Interviewer: The starting design is a 66-residue minibinder: QSLEAEAEEVYRRYRRLGGSAEPFIGADIDLIRETIEFADSVNDPAAIVLLQMLLRRKEREEAANQ

Its target is a phage tail assembly protein: MESLLDSMTITLSRPFIIKGESCDTITIREPKLRDRIMFSNDKSGLEERTATMLARLANLEREDLYALPACDYDQIEAAFNELVKHPKDRHQI

How do they fit together?

Designer: All structures and binding effects here are computed, with no experimental test. The binder leans mainly on its fourth helix. Its Pro45 rests against target Arg36, Phe39 and Met53, its Ala46 against Val84, its Ile48 against Phe39 and Leu46, and its Val49 against Glu77 and Phe80. Farther along, binder Gln52 hydrogen-bonds to target Thr50, Met53 touches target Glu77, and Arg56 forms salt bridges with target Asp74 and Glu77.

On the binder's third helix, Asp40 pairs with target Arg49. Its loop residue Asn43 touches target Ser40 and hydrogen-bonds to the backbone of target Arg36.

Interviewer: With that as the parent, what about glycine 18 to alanine and glycine 19 to leucine?

Designer: That is expected to hurt. Neither loop position holds a steady target contact before or after, so the contacts don't explain it.

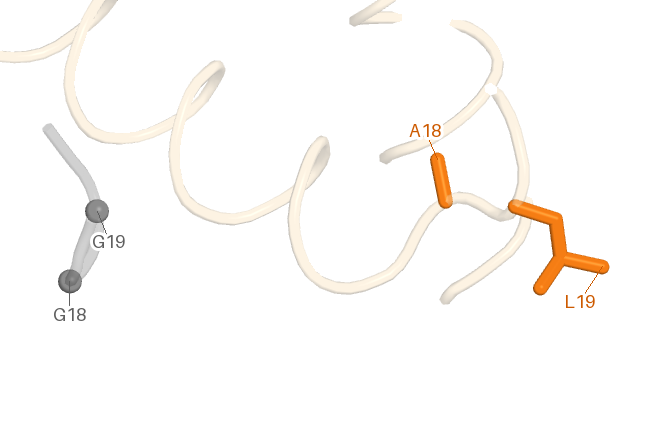
Glycine 18 to alanine and glycine 19 to leucine, with the parent overlaid on the new pose: old side chains are gray, new ones orange, and target residues, too distant to appear here, blue. Dashes in these pictures mark polar contacts in a single prediction; some don't hold up in repeat predictions, and the text doesn't count them.

Interviewer: Proline 45 to leucine, with alanine 46 to methionine?

Designer: These swaps are expected to hurt badly. Both keep their partners, and Leu45 also reaches target Phe80. Binder Arg60 gains a salt bridge to target Asp74, while Asn43 leaves target Ser40. Those changes hardly explain such a setback, though the extra bulk may fit poorly.

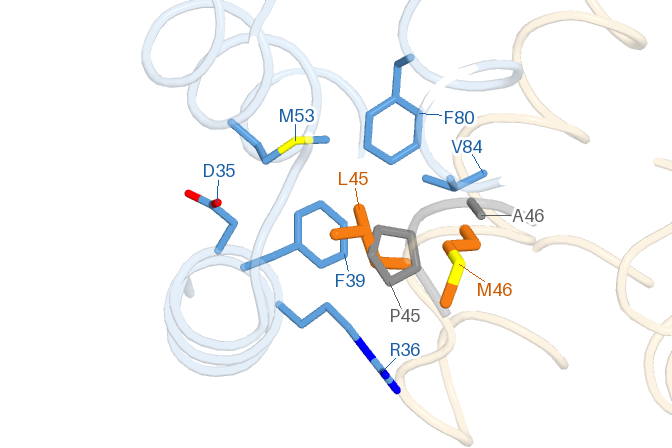
Proline 45 to leucine and alanine 46 to methionine, beside target Phe39, Phe80 and Val84.

Interviewer: How about isoleucine 48 to phenylalanine and arginine 56 to histidine?

Designer: They are expected to hurt greatly, leaving no reliable placement. The ring may crowd target Phe39 and Leu46, while the shorter, mostly neutral histidine probably cannot replace arginine's salt bridges.

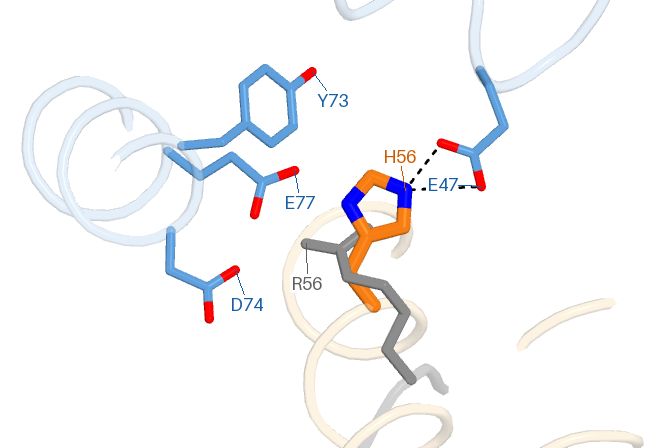
Arginine 56 to histidine, near target Asp74 and Glu77.

Interviewer: Aspartate 40 to serine, plus alanine 46 to methionine?

Designer: This pair is expected to hurt severely, and the pose becomes uncertain. Serine lacks the charge that paired with target Arg49, and methionine adds bulk near target Val84. Either could be responsible.

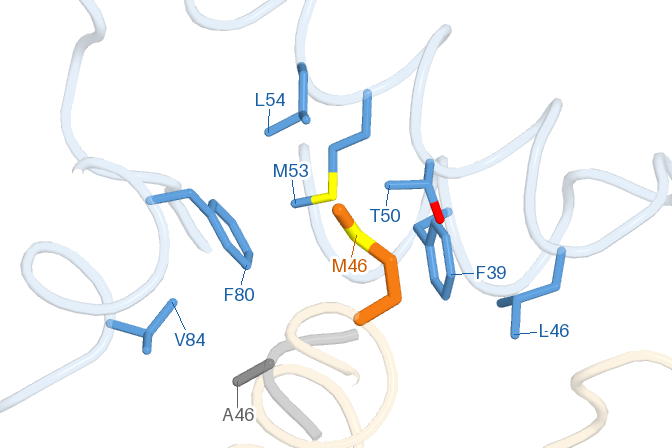
Alanine 46 to methionine, with target Met53, Phe80 and Val84.

Interviewer: What if the candidate has alanine 46 to tryptophan and leucine 50 to lysine?

Designer: It is expected to hurt. Tryptophan extends beyond target Val84 to Pro31, Arg36, Met53 and Phe80, while lysine only grazes target Asn81 and Val84. Binder Asn43 and Arg60 gain polar contacts too, so a busier interface need not be a better one.

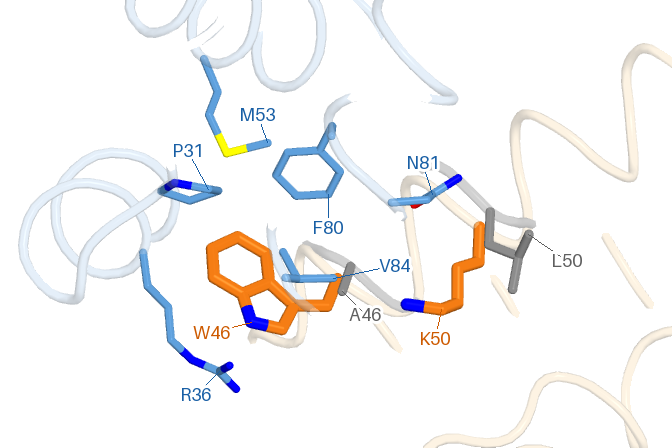
Alanine 46 to tryptophan and leucine 50 to lysine, among target Pro31, Phe80, Asn81 and Val84.

Interviewer: Alanine 46 to isoleucine, with arginine 56 to phenylalanine?

Designer: Together they are expected to hurt a great deal, with no dependable pose. Phenylalanine cannot form salt bridges with target Asp74 and Glu77, and branched isoleucine may sit awkwardly beside target Val84.

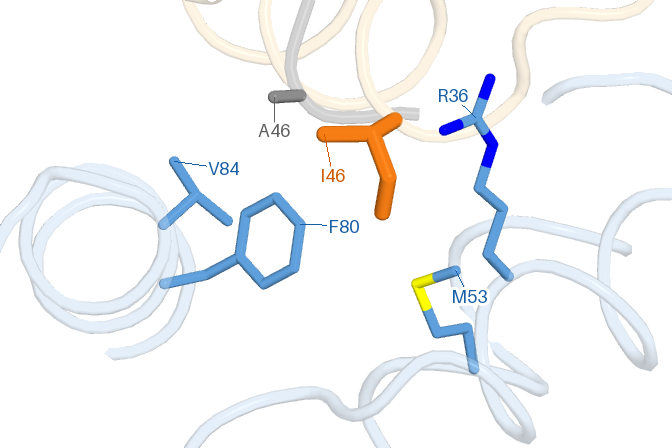
Alanine 46 to isoleucine, near target Phe80 and Val84.

Interviewer: And proline 45 to serine with leucine 50 to threonine?

Designer: That combination is expected to hurt. Threonine hydrogen-bonds to target Asn81, which leucine only brushed, but serine loses target Arg36 while keeping Phe39 and Met53. A polar side chain may suit that greasy patch less well.

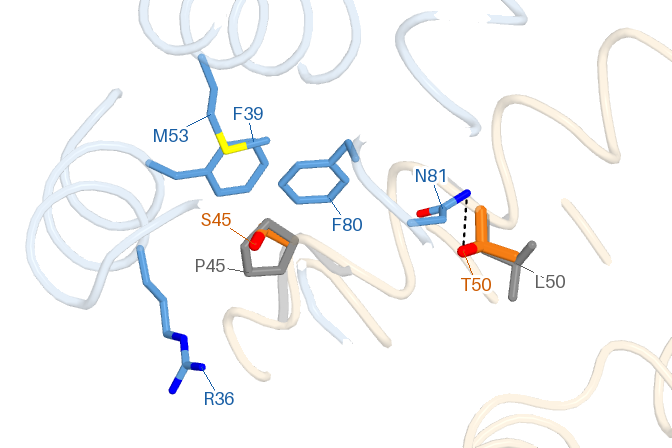
Proline 45 to serine and leucine 50 to threonine, with target Arg36, Phe39, Met53 and Asn81.

Interviewer: Isoleucine 36 to alanine, alongside proline 45 to leucine?

Designer: They are expected to hurt heavily, and the binder's placement is unclear. Ile36 only skims target Leu46, though it may support the binder's fold. Proline's compact ring may suit the start of its helix, but no candidate replaces it alone.

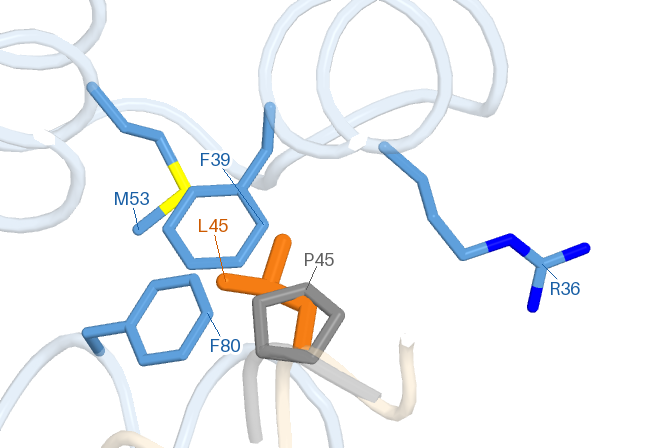
Proline 45 to leucine, beside target Arg36, Phe39, Met53 and Phe80.

Interviewer: What of aspartate 40 to glutamate and leucine 50 to tyrosine?

Designer: These are expected to hurt. Glutamate keeps the bridge to target Arg49 and adds contact with Leu46, while tyrosine, like leucine, scarcely reaches target Asn81. The contacts offer no clear cause.

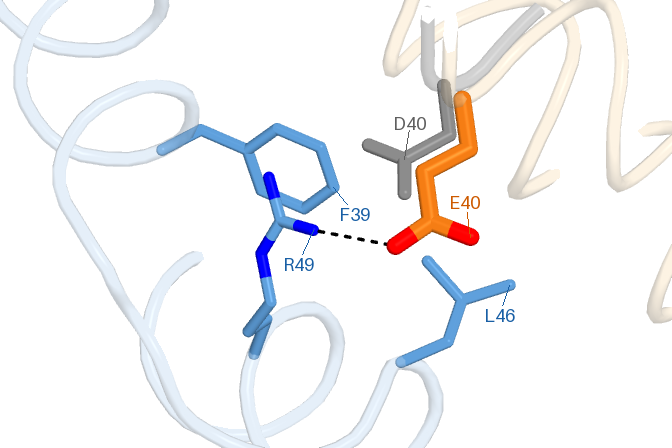
Aspartate 40 to glutamate, near target Leu46 and Arg49.

Interviewer: Glutamine 52 to glutamate, and arginine 56 to valine?

Designer: The pair is expected to hurt sharply, and no trustworthy pose emerges. Adding an acid while removing a positive charge probably works against the target's acidic Glu47, Asp74 and Glu77.

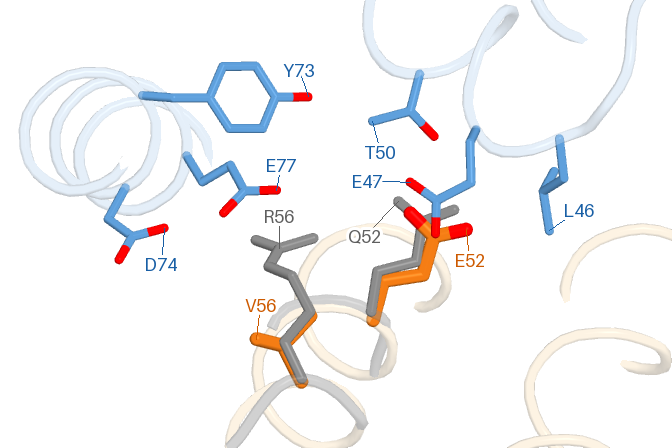
Glutamine 52 to glutamate and arginine 56 to valine, overlaid on the parent's pose near target Glu47, Thr50, Asp74 and Glu77.

Interviewer: Isoleucine 48 to valine, with valine 49 to glutamine?

Designer: Those are expected to hurt badly, leaving the pose unresolved. Shortening one hydrophobic side chain and making its neighbor polar plausibly weakens the fit against target Phe39 and Phe80.

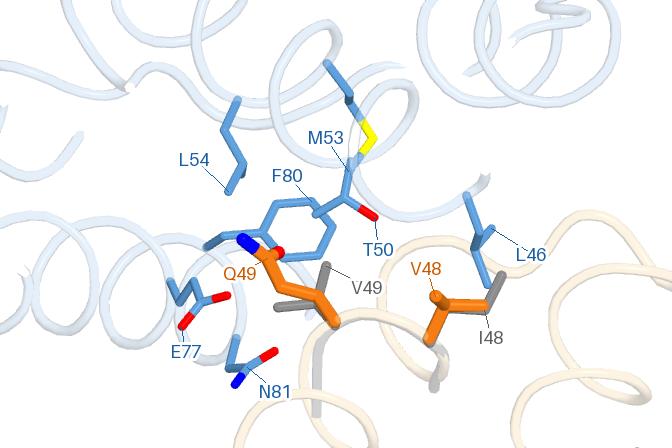
Isoleucine 48 to valine and valine 49 to glutamine, overlaid on the parent's pose near target Leu46, Glu77 and Phe80.

Interviewer: How about glutamine 52 to arginine and methionine 53 to arginine?

Designer: This candidate is expected to help, and it becomes the parent. Position 52 trades its hydrogen bond to target Thr50 for a salt bridge with Glu47. Binder Arg53 keeps target Glu77, adds Ala78 and hydrogen-bonds to Asn81, which also gains a backbone hydrogen bond from binder Ala46. Long, positive side chains seem to suit this acidic surface, though neither swap is isolated.

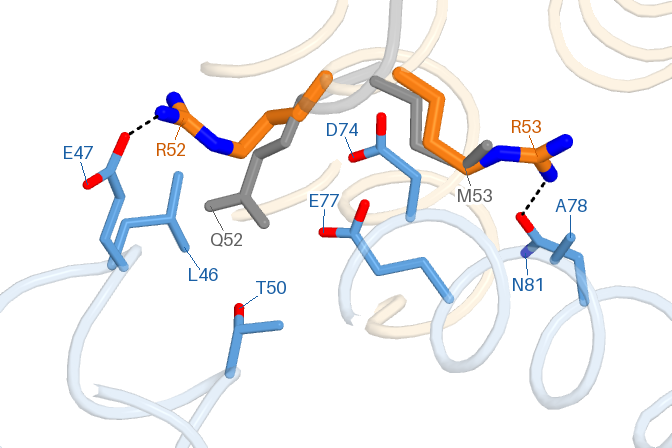
Glutamine 52 to arginine and methionine 53 to arginine, with target Glu47, Glu77, Ala78 and Asn81.

Interviewer: Valine 49 to proline, plus leucine 50 to valine?

Designer: That is expected to hurt greatly, with no convincing placement. Proline inside a helix removes a backbone hydrogen bond, and may distort the stretch facing target Glu77, Phe80 and Asn81.

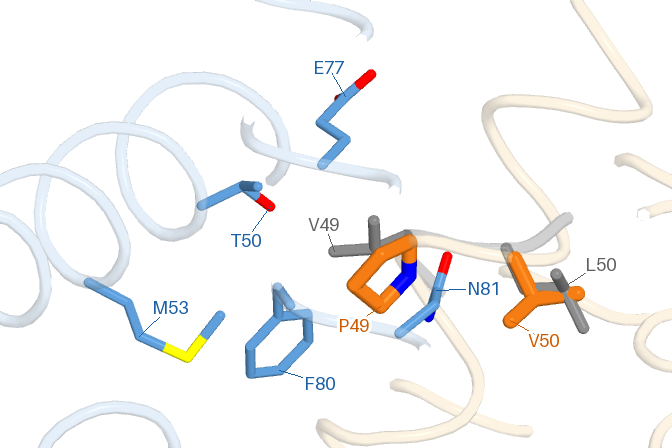
Valine 49 to proline and leucine 50 to valine, overlaid on the parent's pose near target Glu77, Phe80 and Asn81.

Interviewer: Leucine 3 to arginine, with alanine 46 to glycine?

Designer: These are expected to help, and both carry forward. Position 3 has no lasting target contact either way. Glycine gives up target Val84 but keeps the backbone bond to Asn81, and binder Pro45 now reaches target Phe80, perhaps because the helix settles closer. Binder Arg53 exchanges its bond to target Asn81 for a salt bridge with Asp74. Binder Glu6 loses both an unfavorable approach to target Glu82 and a bridge to Lys85, so the cause is hard to assign.

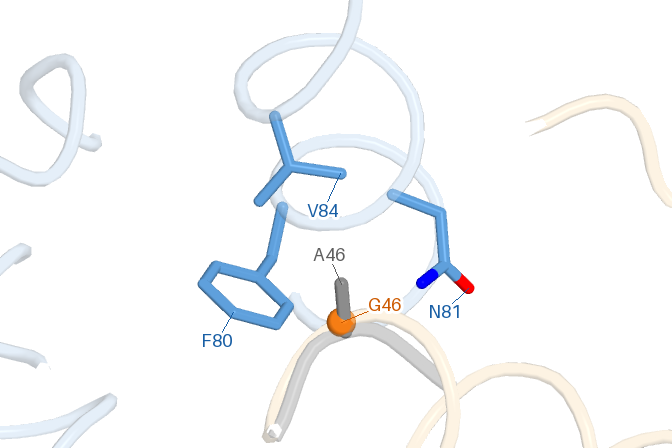
Alanine 46 to glycine, beside target Phe80, Asn81 and Val84.

Interviewer: What about aspartate 40 to glycine and arginine 56 to methionine?

Designer: They are expected to hurt. The salt bridges to target Arg49 and Glu77 disappear, and binder Arg15 approaches the similarly charged target Arg36. New hydrogen bonds from binder Asn43 and Arg53 apparently don't compensate.

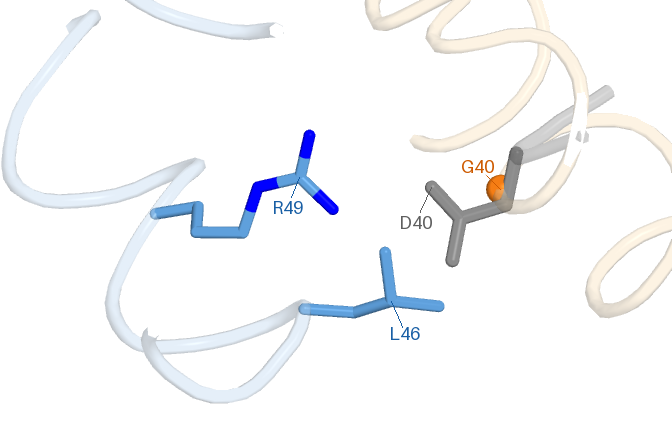
Aspartate 40 to glycine, near target Leu46 and Arg49.

Interviewer: Glycine 19 to leucine, with glutamate 62 to aspartate?

Designer: The pair is expected to help, giving a new parent. Where glycine only grazed target Lys85, leucine lies against Val84 and Lys85. Position 62 makes no steady target contact, so leucine is the likelier, though unproven, contributor. In the earlier candidate it found no partner, which suggests its value depends on the surrounding design.

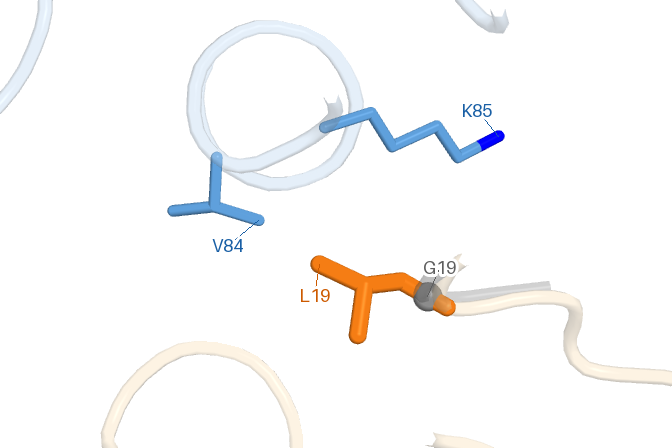
Glycine 19 to leucine, beside target Val84 and Lys85.

Interviewer: Glutamate 9 to arginine, and glycine 18 to alanine?

Designer: They are expected to make little difference, so the parent stays. Position 9 still doesn't engage the target, and alanine turns a glancing touch on target Asp89 into firmer contact without evident benefit.

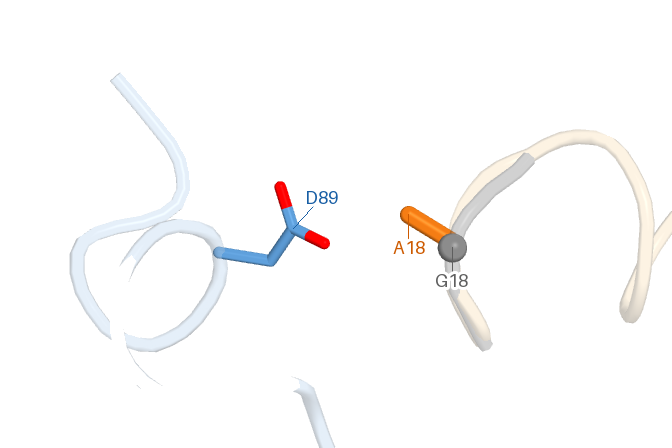
Glycine 18 to alanine, near target Asp89.

Interviewer: Leucine 17 to glutamine, with isoleucine 48 to valine?

Designer: This is expected to hurt severely. Valine keeps target Leu46 but loses Phe39, suggesting that isoleucine's extra reach matters. Position 17 has no steady target partner, although glutamine there could unsettle the binder's fold.

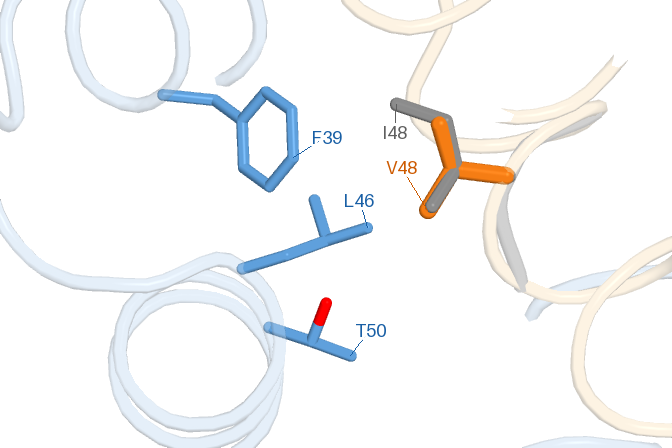
Isoleucine 48 to valine, with target Phe39, Leu46 and Thr50.

Interviewer: And arginine 53 to methionine with arginine 56 to histidine?

Designer: Those swaps are expected to hurt badly, and the binder can't be placed reliably. Removing the charges that paired with target Asp74 and Glu77 is the likely reason.

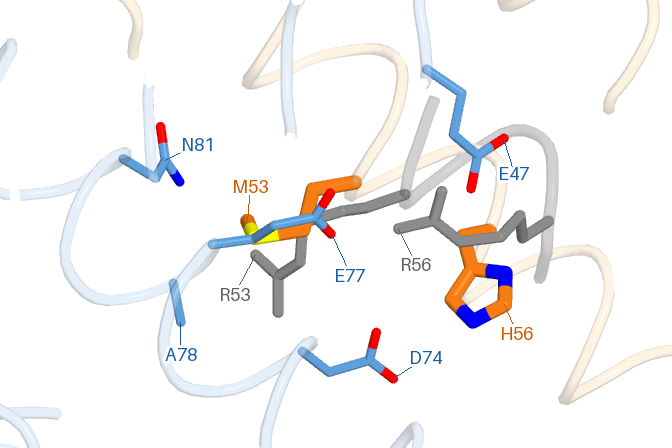
Arginine 53 to methionine and arginine 56 to histidine, near target Asp74, Glu77 and Ala78.

Interviewer: Which design comes out best?

Designer: The current parent: QSREAEAEEVYRRYRRLGLSAEPFIGADIDLIRETIEFADSVNDPGAIVLLRRLLRRKEREDAANQ

It carries leucine 3 to arginine, glycine 19 to leucine, alanine 46 to glycine, glutamine 52 to arginine, methionine 53 to arginine and glutamate 62 to aspartate. Together these are expected to help greatly over the start, and the interface is predicted with confidence.

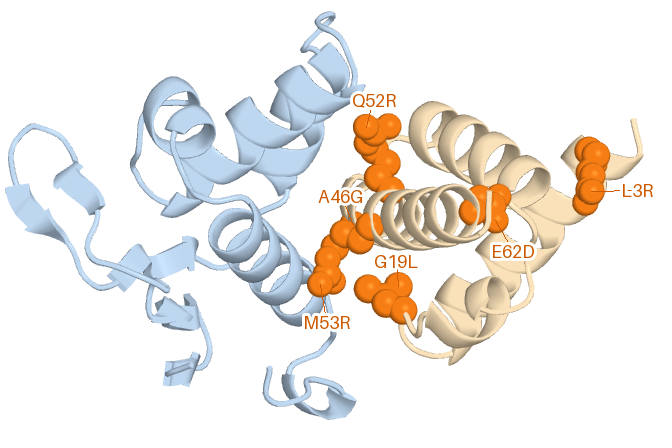
The whole final complex, with the target pale blue, the binder pale orange and side chains that differ from the start as orange spheres.

Interviewer: So what does this target want from a binder?

Designer: The predictions favor a compact hydrophobic center: binder Pro45, Ile48 and Val49 against target Phe39, Leu46, Met53 and Phe80, with a tiny residue at binder position 46. Beside it, binder Leu50 meets target Asn81, and Leu19 can cover target Val84 and Lys85.

Around that center, they favor complementary charges: binder arginines at 52, 53 and 56 facing target Glu47, Asp74 and Glu77, and binder Asp40 facing target Arg49.

They disfavor candidates that replace binder Pro45 or Asp40, enlarge position 46, resize Ile48, put glutamine or proline at 49, or remove Arg56. Because the swaps come in pairs, each preference for a single position remains an inference.